# An antibody Fv against the GGDEF domain of VdcA

A helical glutamate, with a tyrosine and two leucines close by, marks the site addressed here on the GGDEF domain of diguanylate cyclase VdcA from Vibrio cholerae serotype O1. All structures and binding effects below are computed, not measured.

Target sequence: QQVSLIMLDIDHFKALNDNYGHLFGDQIIRAIAKRLQSLCRDGVTAYRYGGEEFALIAPHKSLRIARQFAESVRRSIEKLTVKDRRSGQSVGSITASFGVVEKIEGDSLESLIGRADGLLYEAKNLGRNRVMPL

Starting Fv: VH: QVQLVQSGAEVKKPGASVKVSCKAFGYTFTGSNMHWVRQAPGQGLEWVGWILTYNGVTNYAQKFQGRVTMTRDTSISTAYMELSRLRSDDTAVYYCARMDRQLMALDIWGQGTMVTVSS VL: DIQMTQSPSSVSASVGDRVTIACRASESINALLNWYQQRPGKAPQLLIYARSILESGVPSRFSGSGSGTDFTLTINSLQPEDFATYYCQQLYKGLGTFGGGTKLEIK

Co-folded model of the target and the binder:
Amino acid sequence: QQVSLIMLDIDHFKALNDNYGHLFGDQIIRAIAKRLQSLCRDGVTAYRYGGEEFALIAPHKSLRIARQFAESVRRSIEKLTVKDRRSGQSVGSITASFGVVEKIEGDSLESLIGRADGLLYEAKNLGRNRVMPL
Amino acid sequence: QVQLVQSGAEVKKPGASVKVSCKAFGYTFTGSNMHWVRQAPGQGLEWVGWILTYNGVTNYAQKFQGRVTMTRDTSISTAYMELSRLRSDDTAVYYCARMDRQLMALDIWGQGTMVTVSS
Amino acid sequence: DIQMTQSPSSVSASVGDRVTIACRASESINALLNWYQQRPGKAPQLLIYARSILESGVPSRFSGSGSGTDFTLTINSLQPEDFATYYCQQLYKGLGTFGGGTKLEIK
């Protein structure tokens, strides 16, 4: 059955926590979760996979279509503005990096996630705020 | 048919440099990463690094940082690995291998290039 | 860097035996573990990727398993053509580290 997986990770999240504290990091997580929930359509579901990682499961979508959706999500996150509630100061653009795979015969959930996570790492290595594969 | 064809064997003296080529056939060259892996006689596989053929970004194993340079020429679908300040323990077969981004694996390997470093 | 420890370094077995080769990563690699077969004098060939998925044309007697940091390659009903050296490899975090290899010798 055709399914694609999109994994994403918030760029520079450790630095955000280090500079503004864990409560601010929690604000960012919640803002991104809300944005993902509002963007998911056509059977796509969003999950928090880990501390700063999210997964989007896209049934019936090819790699090409899932990549296009991931790019629209990337642009939407890039436009978010989050204020530090304690200082009231806006932090600049929050961005995320993305890895996108289509399920192949023999994939387990772990292997599908692992392959997407490998591409996510490439996105970060290429300069972040981008979707892999190209 | 997908394949990688490497340049021929080289004999070099210590202190020299060597540049090995790897020409890709049968697939979109810029759609994958190219890895380089070496194997000294009687020894195991040693990862040297990769180049993202799309834009030329590289990542090298720490052991080779400062001595290895990977490049590519997309007009002729060819990747290159240059190793400088050669030592006798650089004697090895050097392989290029394509990484398929969907598999996250080295699915196609070149035939290998023997580089011999001797006085 | 992530270190890959492979054991045993060599194993002798008879045709028909079941052989298991172990590979341990120094940290979790999220199932991004590959196995390669290298016959004498040849380039390595991909055998298994993503821990457990067989490359096209690989006989079903080969299987991969594991989780976290501990992975295994199993060959059921060993055949004479399986005489080779086997390498595990991780591709996590932009690295491509190989294990030290396991030479499989047929008794």

The prefixes H: and L: mark the binder's heavy and light chains, and unprefixed residues belong to the target. Numbering is sequential along each chain. Each round mutates the parent sequence, the best design so far, and is compared with it.

## Round 1: H:M99Y and H:R101F

If H:M99Y and H:R101F are introduced, binding is predicted to weaken. In CDR-H3, H:R101 forms a salt bridge with E122 and lies against L119 and M132, while H:M99 only grazes E122. The mutant cannot be placed reliably. Phenylalanine's lack of charge is a plausible cause, though the tyrosine may contribute.

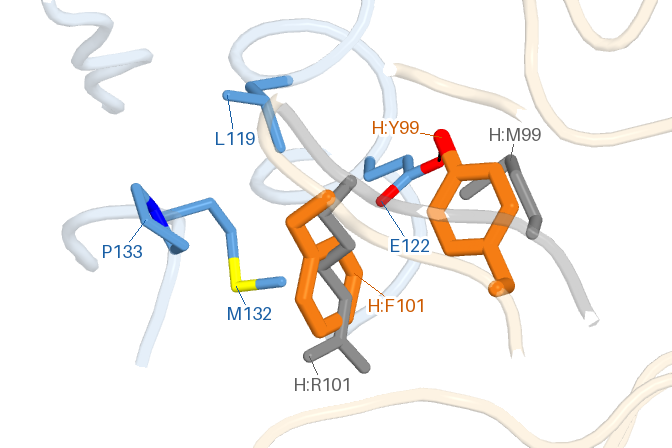
H:R101F and H:M99Y near L119, E122 and M132, with old side chains gray, new ones orange and target residues blue. Each close-up shows one of several predicted models, with close polar atoms joined by dashes; the text goes by what most predictions agree on, which may be fewer bonds.

## Round 2: H:M99L, H:R101P and H:Q102T

For H:M99L, H:R101P and H:Q102T, the computed verdict is a loss. H:Q102 rests against L63 and V101, hydrogen-bonds to the backbones of V100 and E102, and bonds to R115 through its own backbone. No dependable complex emerges for the mutant, where proline removes the charge and may distort the loop.

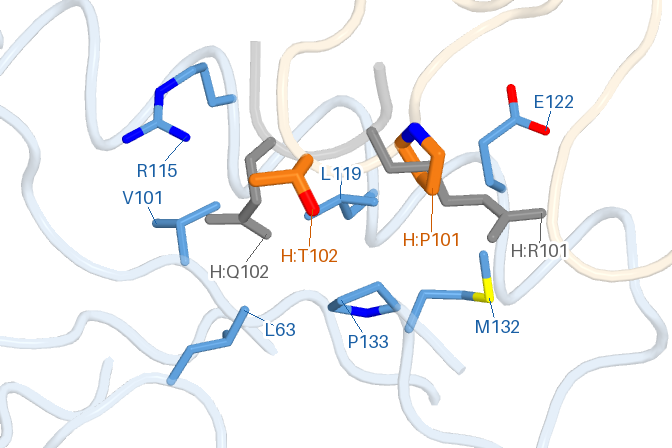
H:Q102T and H:R101P near L63, V101, R115 and E122.

## Round 3: H:Q102N and L:A31G

A design with H:Q102N and L:A31G is expected to come out behind the parent sequence. Asparagine shortens the amide's reach toward V100 and E102, and glycine removes the CDR-L1 methyl that meets E110 and S111. The new binding mode is uncertain, so contacts cannot assign the loss.

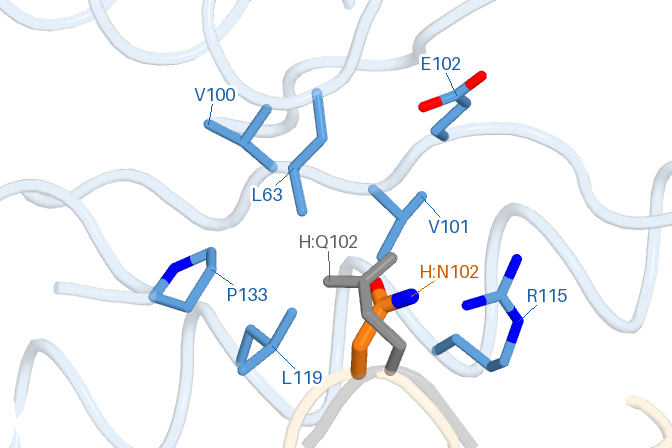
H:Q102N near V100, V101, E102 and R115.

## Round 4: H:G31D and L:A31G

The pair H:G31D and L:A31G appears beneficial to predicted binding. L:G31 trades packing against E110 and S111 for a backbone hydrogen bond to E110, perhaps because glycine allows a closer approach. Heavy position 31, in CDR-H1, holds no lasting contact before or after. Both mutations enter the parent sequence, and H:Q102N becomes the likelier culprit in round 3.

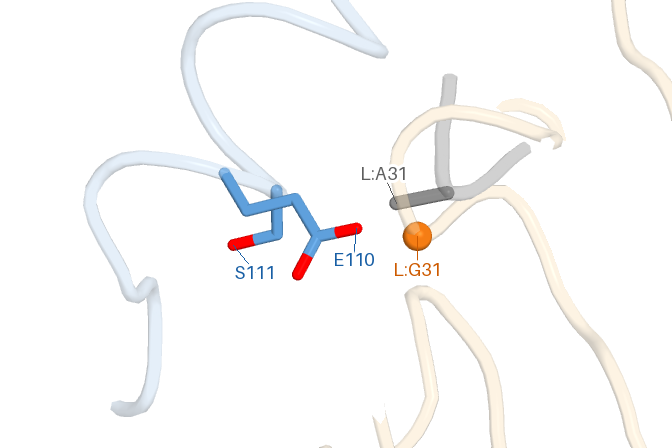
L:A31G beside E110 and S111.

## Round 5: H:N55W, H:N59I and H:L103W

H:N55W, H:N59I and H:L103W bring a large loss in modelled complex formation. In CDR-H2, H:N55 leans on L126 and H:N59 brushes Y121, while H:L103 in CDR-H3 just reaches R115. The mutant finds no convincing fit, possibly for lack of room for two tryptophans.

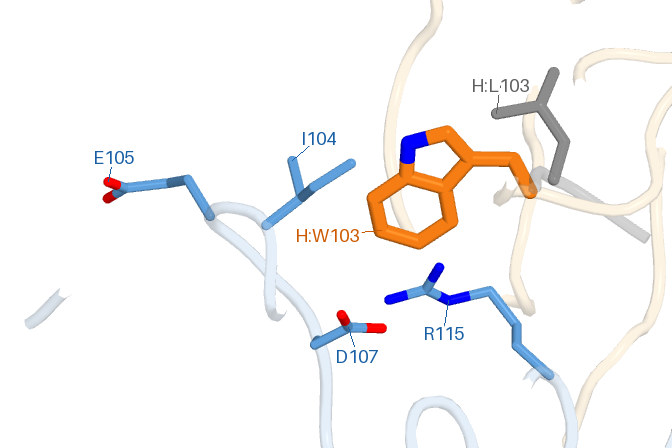
H:L103W near I104, E105, D107 and R115.

## Round 6: H:V57N and H:M104Q

H:V57N and H:M104Q render the binder slightly stickier in the prediction. Where valine only skims N125, the amide of H:N57 hydrogen-bonds to its backbone. H:Q104 keeps methionine's packing against R115 and G118. The new bond may explain the small gain, and both mutations carry forward.

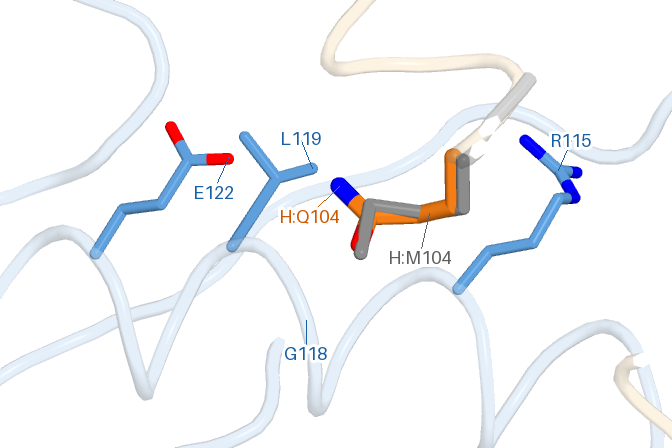
H:M104Q near R115, G118, L119 and E122.

## Round 7: H:Y54L, H:Q102S and L:S52A

If H:Y54L, H:Q102S and L:S52A are introduced, binding is predicted to improve greatly. H:L54 keeps tyrosine's contacts with L126 and L134, a natural match of aliphatic side chains. H:S102 gives up glutamine's side-chain contacts but retains the backbone bond to R115. L:A52, in CDR-L2, loses a faint touch on G106.

Nearby, H:L52 gains packing against E122, so the smaller residues may let the loops settle better. No single mutation can be credited, and all three join the parent sequence.

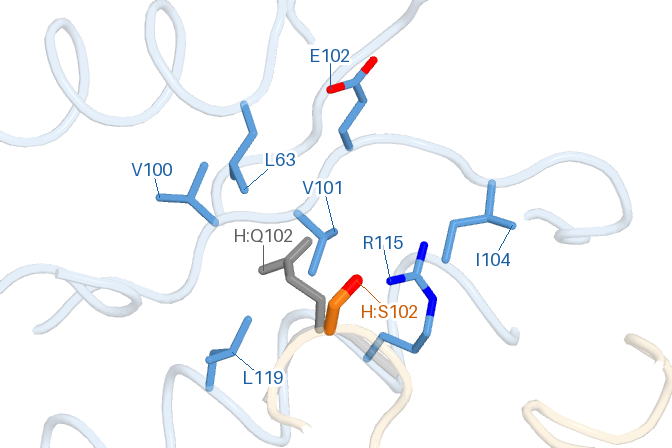
H:Q102S near L63, V100, V101, E102 and R115.

## Round 8: H:L52H and L:L95R

For H:L52H with L:L95R, the computed verdict is a large loss. Histidine still meets N125 and L126 but replaces packing against E122 with a hydrogen bond. H:L54 lets go of L134, and H:N55 of L126, suggesting that polar bonds do not repay lost CDR-H2 packing. Light position 95, in CDR-L3, has no stable contact either way but could act indirectly.

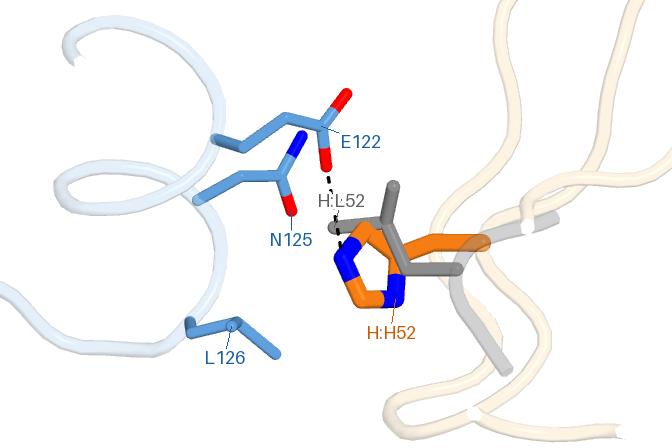
H:L52H beside E122, N125 and L126.

## Round 9: H:M99L and H:R101P

A design with H:M99L and H:R101P is expected to fall far behind the parent sequence. Proline only grazes L119, E122 and P133, and H:L99 scarcely reaches E122. H:Q104 gains a hydrogen bond to E122, apparently a poor substitute for arginine's salt bridge and packing.

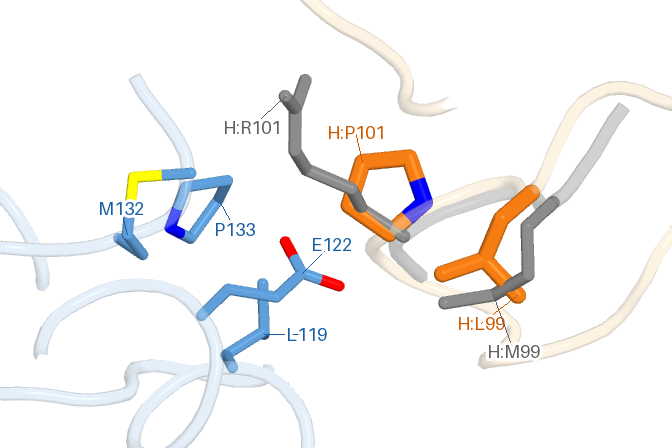
H:R101P and H:M99L near L119, E122, M132 and P133.

## Round 10: H:L52H, H:R101P and H:L103E

Together, H:L52H, H:R101P and H:L103E appear highly detrimental to predicted binding. Two partners of E122 change at once, and an acid replaces a leucine at the fringe of I104 and R115. The resulting geometry is too uncertain to interpret.

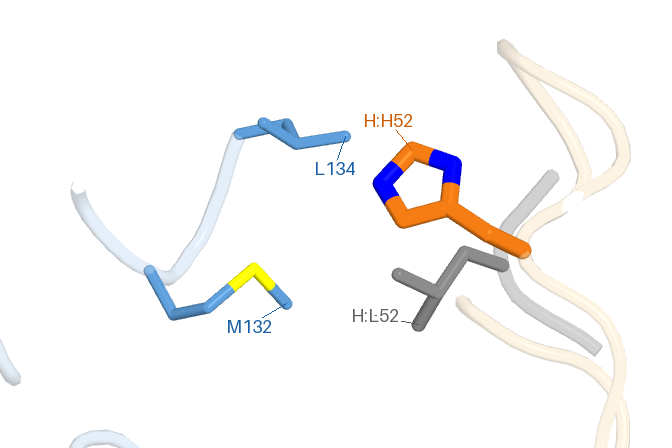
H:L52H with M132 and L134, the old binder laid onto the new pose.

## Round 11: H:R101A, H:S102T and L:R51A

H:R101A, H:S102T and L:R51A bring a large loss in modelled binding. H:A101 hardly reaches L119 or E122, and H:N33 also loses its bond to E122. H:T102 keeps the backbone bond to R115 and adds contact with P133, while L:A51 drops a hydrogen bond to S108. The missing contacts around E122 are the likeliest cause.

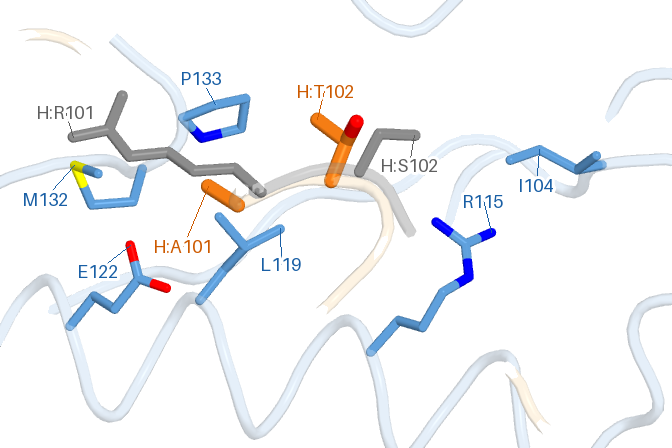
H:R101A and H:S102T near R115, L119, E122 and P133.

## Round 12: H:L52K, H:R101V and H:S102T

H:L52K, H:R101V and H:S102T leave the binder far less sticky in the prediction, with no trustworthy placement. Valine cannot form the salt bridge to E122, and a lysine replacing the leucine beside E122, N125 and L126 does not seem to compensate.

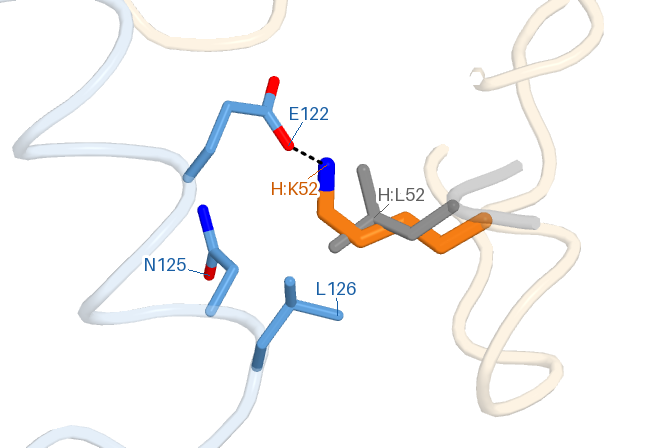
H:L52K near E122, N125 and L126.

## Round 13: L:N30Q and L:K93Y

If L:N30Q and L:K93Y are introduced, binding is predicted to weaken sharply. Glutamine in CDR-L1 spreads asparagine's glancing contacts beyond E110 and G114. In CDR-L3, tyrosine settles against D117 and Y121, where lysine only brushes Y121. However, H:W50 loses its packing with Y121 and H:L52 with E122, so the light chain may gain contact at the heavy chain's expense.

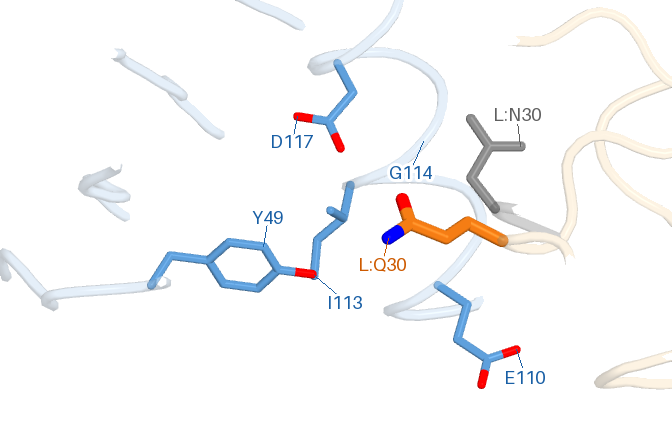
L:N30Q near target residues Y49, E110, G114 and D117.

## Round 14: H:L52M, H:L103I and L:R51A

For H:L52M, H:L103I and L:R51A, the computed verdict is neutral, and the parent sequence stays. Methionine preserves leucine's packing with E122, N125 and L126, and H:I103 remains peripheral. The L:R51 bond to S108 and the H:L54 contact with L134 disappear, while L:N30 bonds to D117 and the L:G68 backbone to E110. L:R51 thus looks dispensable, which points to the heavy-chain mutations in round 11.

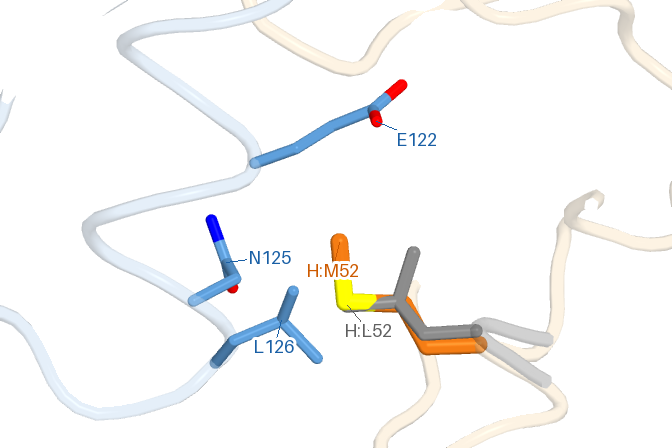
H:L52M beside E122, N125 and L126.

## Round 15: H:L54W, H:N55I and L:N30Q

A design with H:L54W, H:N55I and L:N30Q is expected to trail the parent sequence by far. No reliable complex results. Tryptophan may crowd L126 and L134, and isoleucine lacks asparagine's amide for bonding to the N125 backbone. L:N30Q, shared with round 13, could also contribute.

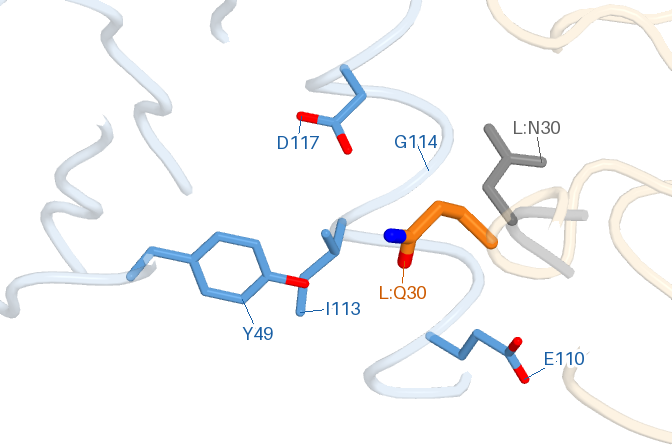
L:N30Q near target residues Y49, E110, I113 and D117.

## Round 16: H:W50I and H:R101H

The pair H:W50I and H:R101H appears strongly detrimental to predicted binding. Isoleucine loses tryptophan's contact with Y121. Histidine still meets L119 and E122, but misses M132 and offers a hydrogen bond in place of the salt bridge. Shorter and mostly uncharged, it probably imitates arginine poorly.

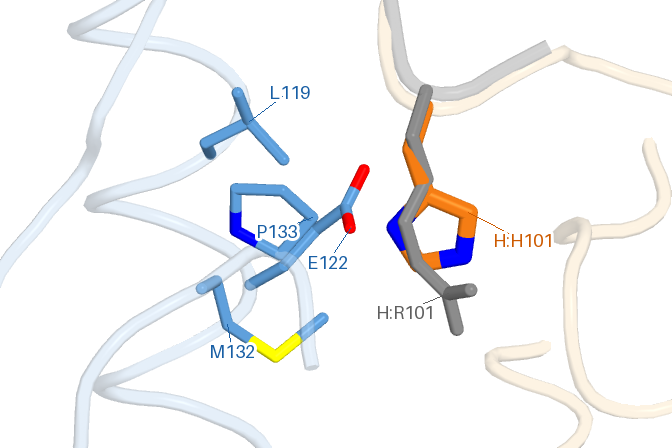
H:R101H near L119, E122, M132 and P133.

## Round 17: L:A50S and L:I53Y

L:A50S and L:I53Y bring a large loss in modelled complex formation. Light position 50 stays marginal. L:Y53 gives up isoleucine's packing with I104 but hydrogen-bonds to the backbones of G106, D107 and S108. Across the interface, H:L52, H:L54 and H:R101 lose packing with E122, L134 and M132 respectively, suggesting that the bulkier CDR-L2 shifts the Fv.

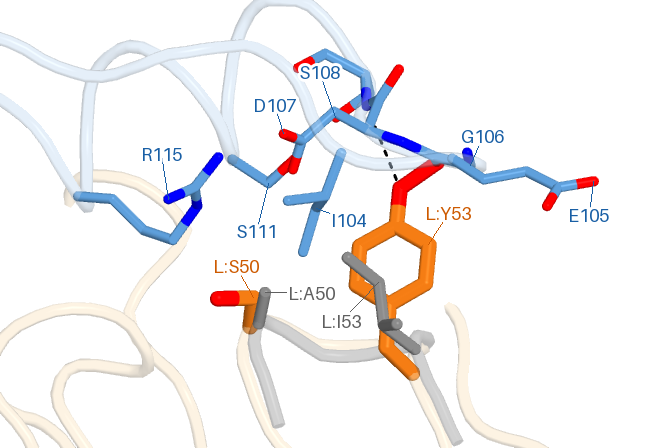
L:I53Y and L:A50S near I104, G106, D107 and S108.

## Round 18: H:N33H and H:W50F

H:N33H and H:W50F render the binder much less sticky in the prediction. Histidine in CDR-H1 loses asparagine's hydrogen bond to E122, and the smaller ring of H:F50 only skims Y121. CDR-H2 packing with E122 and L126 also thins, and new light-chain hydrogen bonds apparently cannot make up for it.

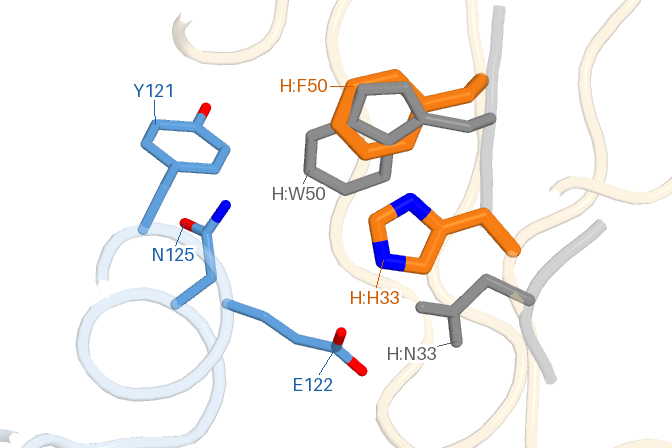
H:W50F and H:N33H near Y121, E122 and N125.

## Round 19: H:L52W and L:N30Y

If H:L52W and L:N30Y are introduced, binding is predicted to weaken greatly. Large rings replace a leucine fitted against E122, N125 and L126 and an asparagine at the edge of E110 and G114. Crowding is plausible, but the mutant has no credible placement to confirm it.

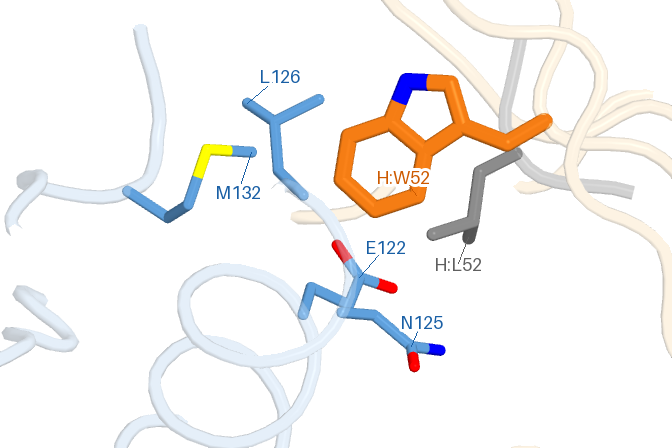
H:L52W near E122, N125, L126 and M132.

## The resulting design

The best design comes from round 7 and carries H:G31D, H:Y54L, H:V57N, H:Q102S, H:M104Q, L:A31G and L:S52A. It is predicted to bind far better than the start, with a confidently modelled interface.

Final Fv: VH: QVQLVQSGAEVKKPGASVKVSCKAFGYTFTDSNMHWVRQAPGQGLEWVGWILTLNGNTNYAQKFQGRVTMTRDTSISTAYMELSRLRSDDTAVYYCARMDRSLQALDIWGQGTMVTVSS VL: DIQMTQSPSSVSASVGDRVTIACRASESINGLLNWYQQRPGKAPQLLIYARAILESGVPSRFSGSGSGTDFTLTINSLQPEDFATYYCQQLYKGLGTFGGGTKLEIK

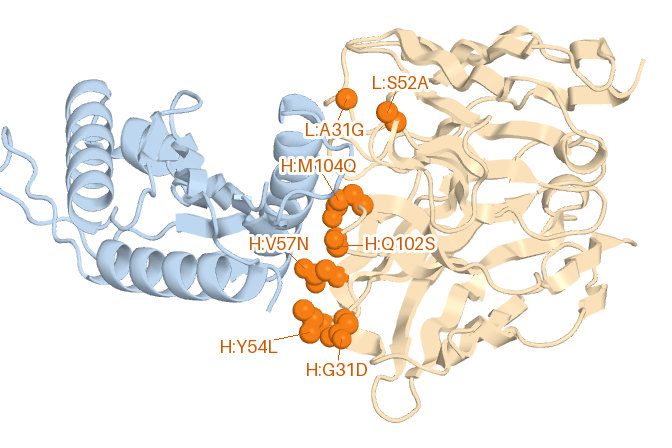
The final complex, with the target pale blue, the binder pale orange and side chains that differ from the start as orange spheres.

## What this target wants

The predictions favor surrounding E122 with an arginine at H:101 that also lies along L119 and M132, a hydrogen-bonding asparagine at H:33, and leucine or methionine at H:52. Nearby, they favor tryptophan at H:50 against Y121, leucine at H:54 against L126 and L134, and asparagines at H:55 and H:57 for the N125 backbone.

Around R115, serine suffices at H:102 because its backbone makes the bond, while H:Q104 and L:L32 supply packing. On the light chain, the preferred design has glycine at L:31 and isoleucine at L:53 against I104, G106 and D107.

Since mutations come in groups, single-position preferences remain inferences. The predictions argue against replacing H:R101, adding tryptophans to CDR-H2, or putting histidine or lysine at H:52. They also disfavor extra hydrogen bonds or light-chain bulk when these cost heavy-chain packing around Y121, E122 and L126.